The target is a bacterial DUF6036 domain-containing protein.

Target sequence: MNSQEFEHIVRAAAGITGQKEFIIIGSQSILGKFPDAPRVLRNSMELDLYPKDHPELADLISGCLGEYSTFHDTFKYYADGVSPATAILPTGWQHRLERFTSENTGGAVAYCLDPVDLAYAKLAAGRPKDIGYVVDLIRHRLIKPSALAGLIGQTEDSALREVLNERWQVVQAKKTPQDSPTIVSGIETPRGQSLGHPSSHNGAK

Starting minibinder sequence: QSREERISKRAAREIYAKLKRLDDLLIRLGNGPNPEEISEEAREIFQEIFQLMERSPVSEPLARRVRKLYRAFRAR

The two are predicted to dock like this:
């Protein structure tokens, strides 16, 4: 999804719901901070959102702008009206939201997930595509791995923290495609590699 | 194609056509006159869709669209 498609959905959602402020989750929330994000992070044509102050109106978004709607048939992109419970998010995520508005949102404001909170939500979802999304965030240096590790470590629910740590290990193994199993080498590799990329959810969308 | 596949494809096309009419009704319900008439027509169309789905298996994406559109009418 590009920024024009994102803006169109936000403007349309505002017209349908009568609301002016939206929470954006899922893979296309990356456009809030990184409108020029790599294509591998923008493959989805689905924008996942709900009205900030009236989340119960999200079903109108799905009905009017959803997959297989006349809107989708016409424009080839679509929205999903989600609930606040759809994404599993770390403490403090609301204070880190990326505010986006432009002349093309018609006075509406989109509050997108911070990329680290988006990565956390993808780990919590844990599908292969969600893990791949976090790997790509790190490879393209859009998040710091230490920031995501910090949020995982601060997770109070011990069962969730354990699942996140397991999936974090899978991400760490995949972020270096030729070298993922080499942690037993023991000696730090020479600093010849660019580091710093080295971060889901259908519920996070 | 088997006979069951042909029957399922015909049912899917009929449901899709009814969903397009429901899309129009949902917009008109929000912006137009006669909400009771529009709501009654939508109810009748959903009944027809549910009867088709009882008689013929449909794909999960199509079934998901039917459920999402039904929820949108309830939110109106």
């Amino acid at each position: 999804m590009n920024s024009q498609e994102f803006e169109h959905i936000v403007r349309a959602a505002a017209g349908i719901t009568g609301q002016k402020e939206f929470i954006i989750i899922g893979s296309q929330s990356i456009l809030g901070k990184f409108p020029d994000a790599p294509r591998v992070l923008r493959n989805s044509m689905e924008l996942d959102l709900y009205p900030k102050d009236h989340p119960e109106l999200a079903d109108l978004i799905s009905g009017c702008l959803g997959e297989y709607s006349t809107f989708h048939d016409t424009f080839k992109y679509y929205a999903d009206g989600v609930s606040p419970a759809t994404a599993i998010l770390p403490t403090g995520w609301q204070h880190r939201l990326e505010r986006f508005t432009s002349e093309n949102t018609g006075g509406a404001v989109a509050y997108c997930l911070d990329p680290v909170d988006l990565a956390y939500a993808k780990l919590a979802a844990g599908r292969p595509k969600d893990i791949g999304y976090v790997v790509d965030l790190i490879r393209h240096r859009l998040i710091k791995p230490s920031a995501l590790a910090g949020l995982i470590g601060q997770t109070e629910d011990s069962a969730l923290r354990e699942v996140l740590n397991e999936r974090w290990q899978v991400v760490q193994a995949k972020k270096t495609p030729q070298d993922s199993p080499t942690i037993v080498s023991g000696i730090e590799t020479p600093r010849g590699q660019s580091l710093g990329h080295p971060s889901s959810h259908n519920g996070a969308k | 194609q088997s006979r069951e596949e042909r029957i399922s494809k015909r049912a899917a096309r009929e449901i899709y056509a009814k969903l397009k009419r429901l899309d129009d009704l949902l917009i008109r319900l929000g912006n137009g006159p006669n909400p009771e008439e529009i709501s009654e027509e939508a109810r009748e169309i959903f009944q027809e869709i549910f009867q088709l789905m009882e008689r013929s298996p449909v794909s999960e994406p199509l079934a998901r669209r039917v459920r999402k559109l039904y929820r949108a009418f309830r939110a109106r």

Nothing here has been tested at the bench, so all structures and effects on binding are model predictions.

## Round 1: L69V

L69, on the binder's third helix, rests against the target's G63, and the swap shortens it to valine. The variant ranks lower and is dropped. V69 hardly reaches G63, and the binder's Y16 loses its hydrogen bond to the target's D73. Glycine has no side chain to meet a partner halfway, so leucine's extra length is probably needed to close the gap.

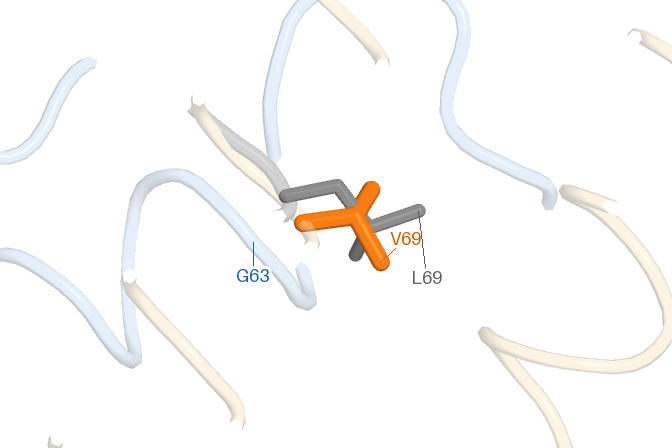
L69V beside the target's G63, with the old side chain in gray, the new one in orange and target residues in blue, as in all the close-ups. Each close-up shows one of several predicted models, with close polar atoms joined by dashes; the discussion ignores those that don't recur across predictions.

## Round 2: S59E

S59 sits in a binder loop and has no consistent contact with the target. With glutamate there, the design ranks far lower, and the parent sequence stays. The model cannot place this variant on the target with confidence. Contacts don't explain the result, though a larger, charged residue might disturb the loop leading into helix 3.

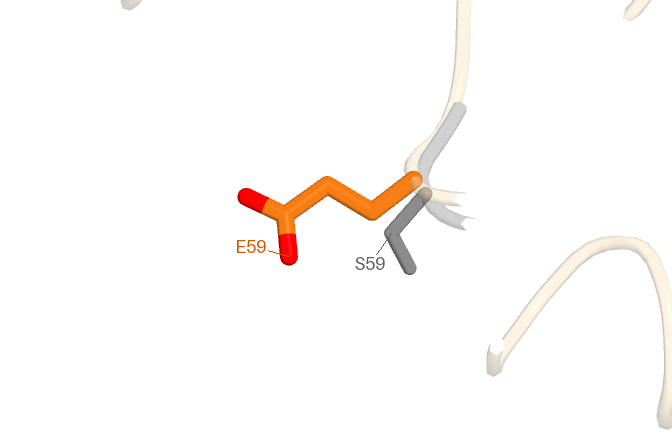
S59E overlaid on the earlier design's pose, with no target residue near enough to draw.

## Round 3: R6P and R65F

The binder's R6, early in helix 1, makes no lasting target contact. R65, on helix 3, hydrogen-bonds to the backbone of the target's S62 and G63 and lies against Y68 and S69. Together the swaps rank far lower and are discarded. No reliable pose emerges. Proline can disrupt a helix and phenylalanine cannot make arginine's hydrogen bonds, so either could be responsible.

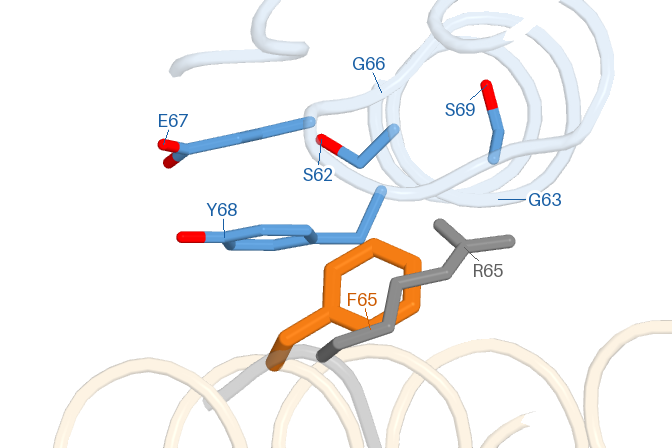
R65F superimposed on the earlier pose, near target residues S62, G63 and G66 to S69.

## Round 4: K20R and A75V

On binder helix 1, K20 only grazes the target's D73, while A75, at the end of helix 3, touches the target's L60. This pair ranks higher and becomes the parent sequence.

R20 hydrogen-bonds to the backbone of the target's Y68 and packs against T70, and V75 covers the target's L57 and D59 as well as L60. The binder's Y16 gives up its bond to D73, and its K68 is no longer near the target's like-charged K205. Arginine offers more hydrogen-bond donors than lysine, and valine more nonpolar surface than alanine. Both plausibly help, but their shares can't be separated.

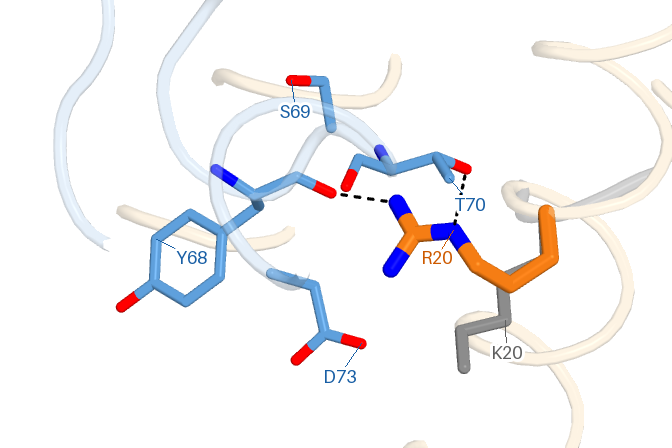
K20R with the target's Y68, S69, T70 and D73.

## Round 5: G30I

G30, in binder helix 1, has no side chain and no steady hold on the target. Isoleucine here ranks higher, so it joins R20 and V75 in the parent sequence.

I30 packs against the target's L60, which now has a hydrophobic partner from each of two binder helices. Burying more of that leucine probably explains the gain. It comes despite small losses: R65 stops packing on the target's G63 while keeping its hydrogen bonds, V75 leaves D59, and the binder's R76 loses a backbone hydrogen bond to the target's I16.

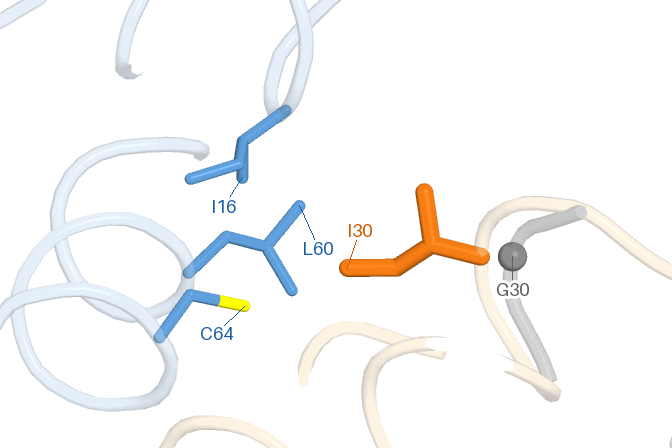
G30I alongside the target's I16, L60 and C64.

## Round 6: R65F

The only swap is at the binder's R65, which bonds to the target backbone at S62 and G63 and leans on Y68 and S69. The result ranks far lower, leaving the parent sequence in place. There is no trustworthy pose, and this time R65F alone is enough to cause that. Arginine probably anchors the binder by donating hydrogen bonds to backbone carbonyls where the target's helix ends, a job a phenyl ring cannot do.

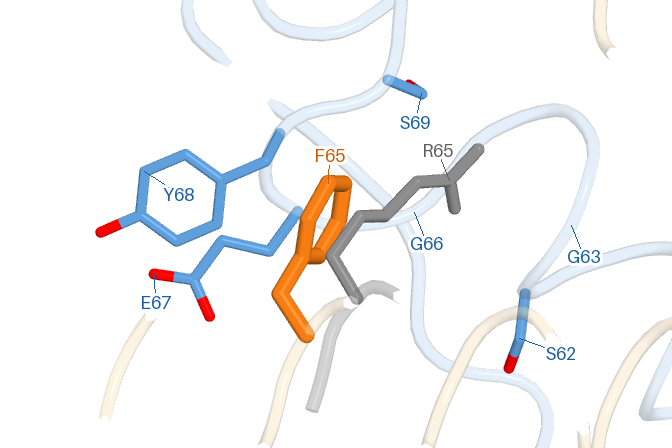
R65F set onto the earlier pose, among the target's S62, G63 and G66 to S69.

## Round 7: P61R and R65F

Both swaps are on binder helix 3, where P61 packs against the target's Y68 and R65 grips the S62 and G63 backbone. The combination ranks far lower and is not kept.

The model does find a pose. R61 forms a salt bridge with the target's E67, packs on Y68 and hydrogen-bonds to Y78, while F65 lies against G66, E67 and Y68. However, position 65's backbone bonds are gone, the binder's R20 and D23 each lose a contact with the target's T70, and its I27 leaves C64. The new contacts apparently cannot make up for the missing anchor and a looser helix 1.

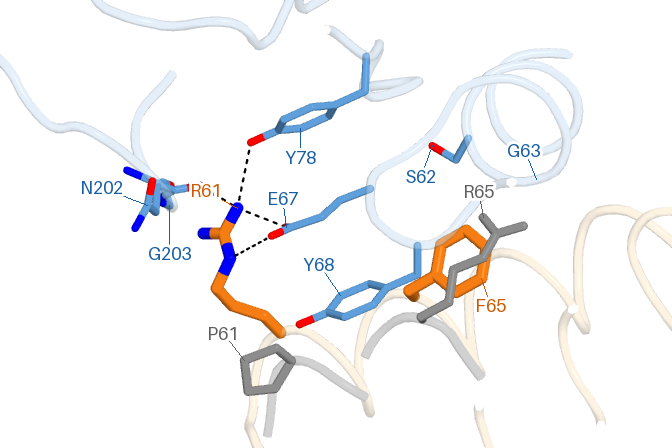
R65F and P61R with nearby target residues, including S62, G63, E67, Y68 and Y78.

## Round 8: R65K and V75Y

Lysine replaces the binder's backbone-binding R65, and tyrosine replaces V75, which sits on the target's L60. The parent sequence survives, as this variant ranks far lower. Its placement is uncertain. Lysine keeps the charge but lacks arginine's broad hydrogen-bonding group, and tyrosine may be too bulky beside L60. Either could account for the drop.

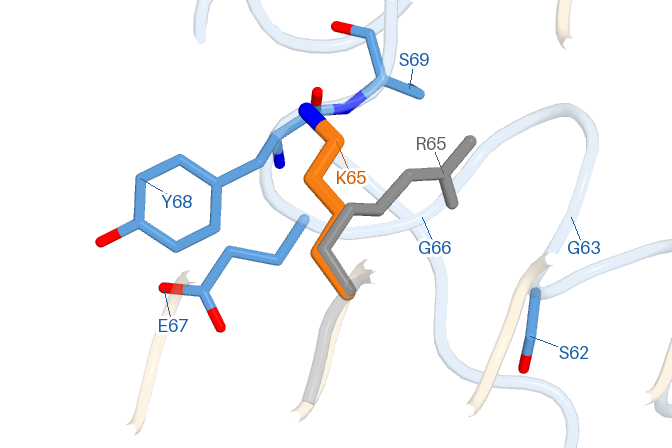
R65K mapped onto the earlier pose, by the target's S62, G63 and G66 to S69.

## Round 9: R65F and K68N

Besides R65 and its backbone bonds, this round changes the binder's K68, which packs on the target's S62 and forms a salt bridge with D80. It ranks far lower, so neither swap is carried forward. The model settles on no dependable pose. Asparagine is too short and neutral to reproduce that bridge, but R65F already has this effect alone, so the cost of K68N is unknown.

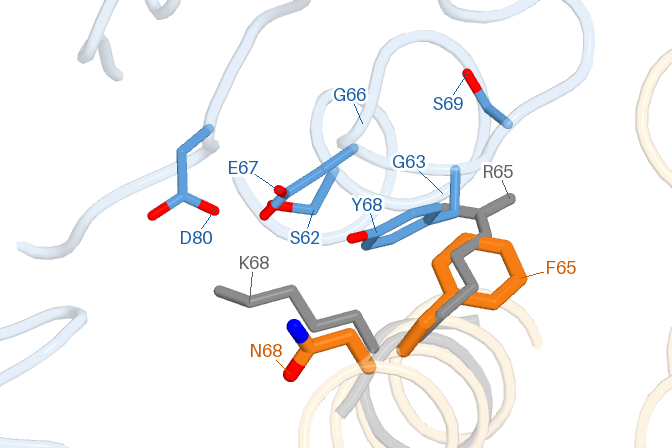
R65F and K68N on the earlier pose, with target residues including S62, G63, Y68 and D80.

## Round 10: S59E and R65F

This round pairs the binder's loop residue S59, which has no regular target partner, with R65, which bonds to the target's S62 and G63. The double swap ranks far lower and is set aside. As with each swap separately, the docking is unreliable, and there is no sign that one compensates for the other.

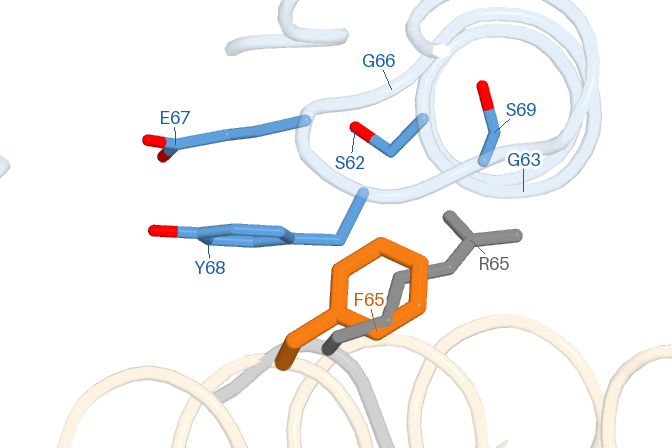
R65F placed on the earlier pose, facing the target's S62, G63 and G66 to S69.

## Round 11: D23E

D23, on binder helix 1, packs against the target's T70 and hydrogen-bonds to both its side chain and its backbone. Glutamate ranks about level, and the parent sequence keeps aspartate. E23 preserves both hydrogen bonds and packs on the target's S69 instead, while the binder's I27 loses touch with C64. The carboxylate seems to be what matters, with some tolerance for length.

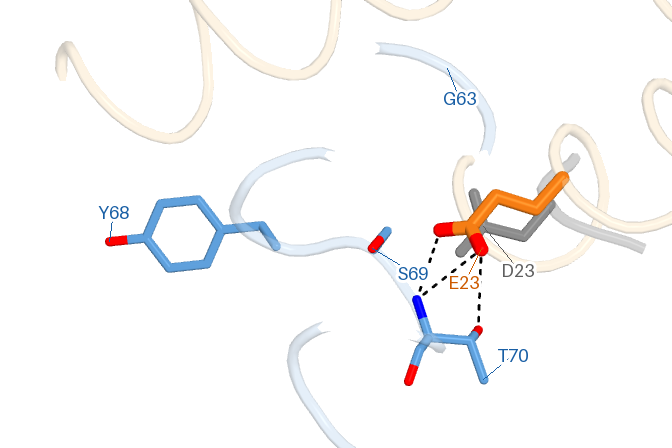
D23E next to the target's G63, Y68, S69 and T70.

## Round 12: L26F and R65Y

L26, on binder helix 1, lies across the target's G63 and C64, and R65 bonds to the backbone of S62 and G63. Making both aromatic ranks far lower, and the parent sequence is unchanged. No convincing pose is found. Tyrosine's single hydroxyl is probably a poor substitute for arginine's several donors, and F26 may crowd the target helix, but neither swap is tested alone.

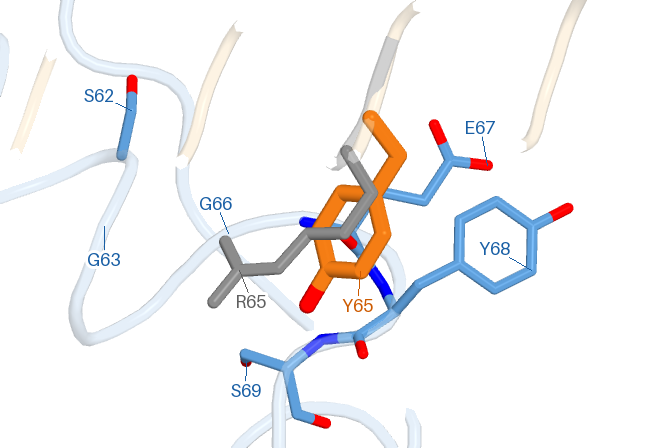
R65Y laid over the earlier pose, near the target's S62, G63 and G66 to S69.

## Round 13: A72L

A72, on binder helix 3, just brushes the target's D59, L60 and G63. The leucine version ranks far lower and goes no further. L72 does pack on D59 and L60, but the binder's R71 stops packing on D59 and its V75 comes off L60. The larger side chain likely acts as a wedge, gaining contacts at its neighbors' expense.

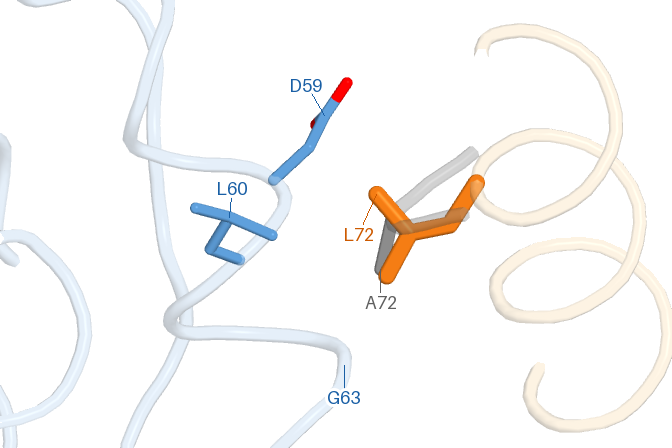
A72L against the target's D59, L60 and G63.

## Round 14: L69Q and R71H

On binder helix 3, L69 covers the target's G63, and R71 both packs against D59 and forms a salt bridge with it. These swaps rank lower, so the parent sequence stands.

Q69 still packs on G63 and adds a hydrogen bond to its backbone, and the binder's V75 regains contact with D59. H71, shorter and mostly uncharged, scarcely reaches D59. The lost salt bridge is a likely cause, although putting a polar residue at 69 may also contribute.

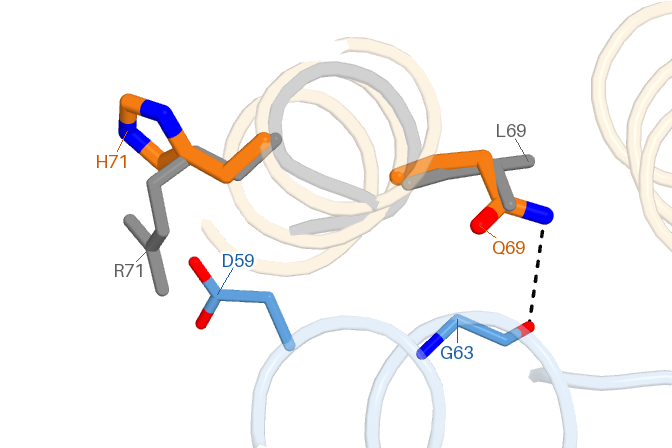
L69Q and R71H with the target's D59 and G63.

## Round 15: Y16M and I27V

Both positions are on binder helix 1, where Y16 now only skims the target's Y68 and I27 packs against C64. The ranking is essentially unchanged, and the parent sequence is retained. M16 touches Y68 just as lightly, and the shorter V27 has no steady target contact. Both positions appear peripheral, consistent with the I27 contact being lost at no clear cost in round 11.

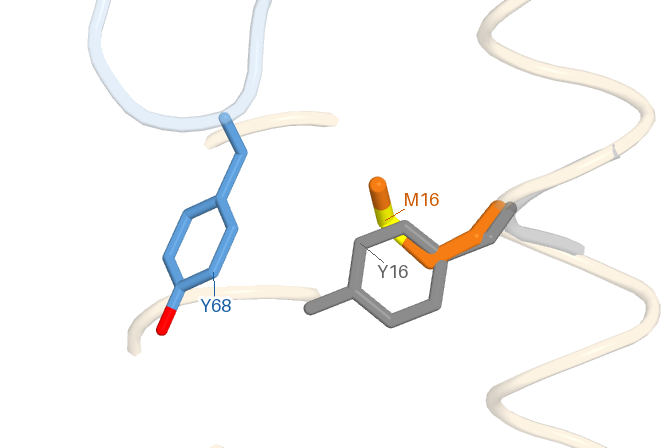
Y16M near the target's Y68.

## What this target wants

The best design is the one from round 5, carrying K20R, G30I and A75V. It ranks far higher than the start, and its interface is predicted with confidence.

Final sequence: QSREERISKRAAREIYAKLRRLDDLLIRLINGPNPEEISEEAREIFQEIFQLMERSPVSEPLARRVRKLYRAFRVR

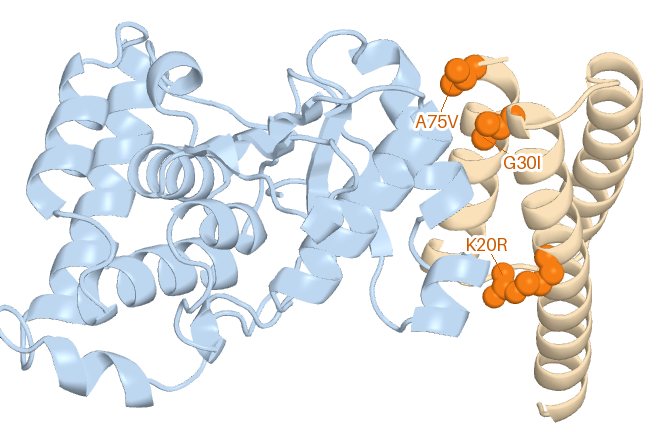
The final complex, with the target in pale blue, the binder in pale orange and side chains that differ from the start as orange spheres.

The predictions favor two binder helices lying along the target from D59 to T70. The clearest requirement is arginine at binder position 65, bonding to the S62 and G63 backbone, since every variant without it ranks far lower. Around the target's L60, they favor moderate hydrophobic side chains, I30 and V75, with a small alanine at 72. Binder leucines 26 and 69 cover the target's G63, and P61 rests on Y68.

Polar contacts complete the modelled interface. The target's Y68 to T70 loop suits arginine at binder position 20 and either acidic residue at 23. The binder's R64, K68 and R71 pair with the target's E67, D80 and D59, though none is tested alone.

The predictions argue against replacing R65, shortening L69, adding bulk at 72 or putting glutamate at 59, while binder positions 16 and 27 look more forgiving.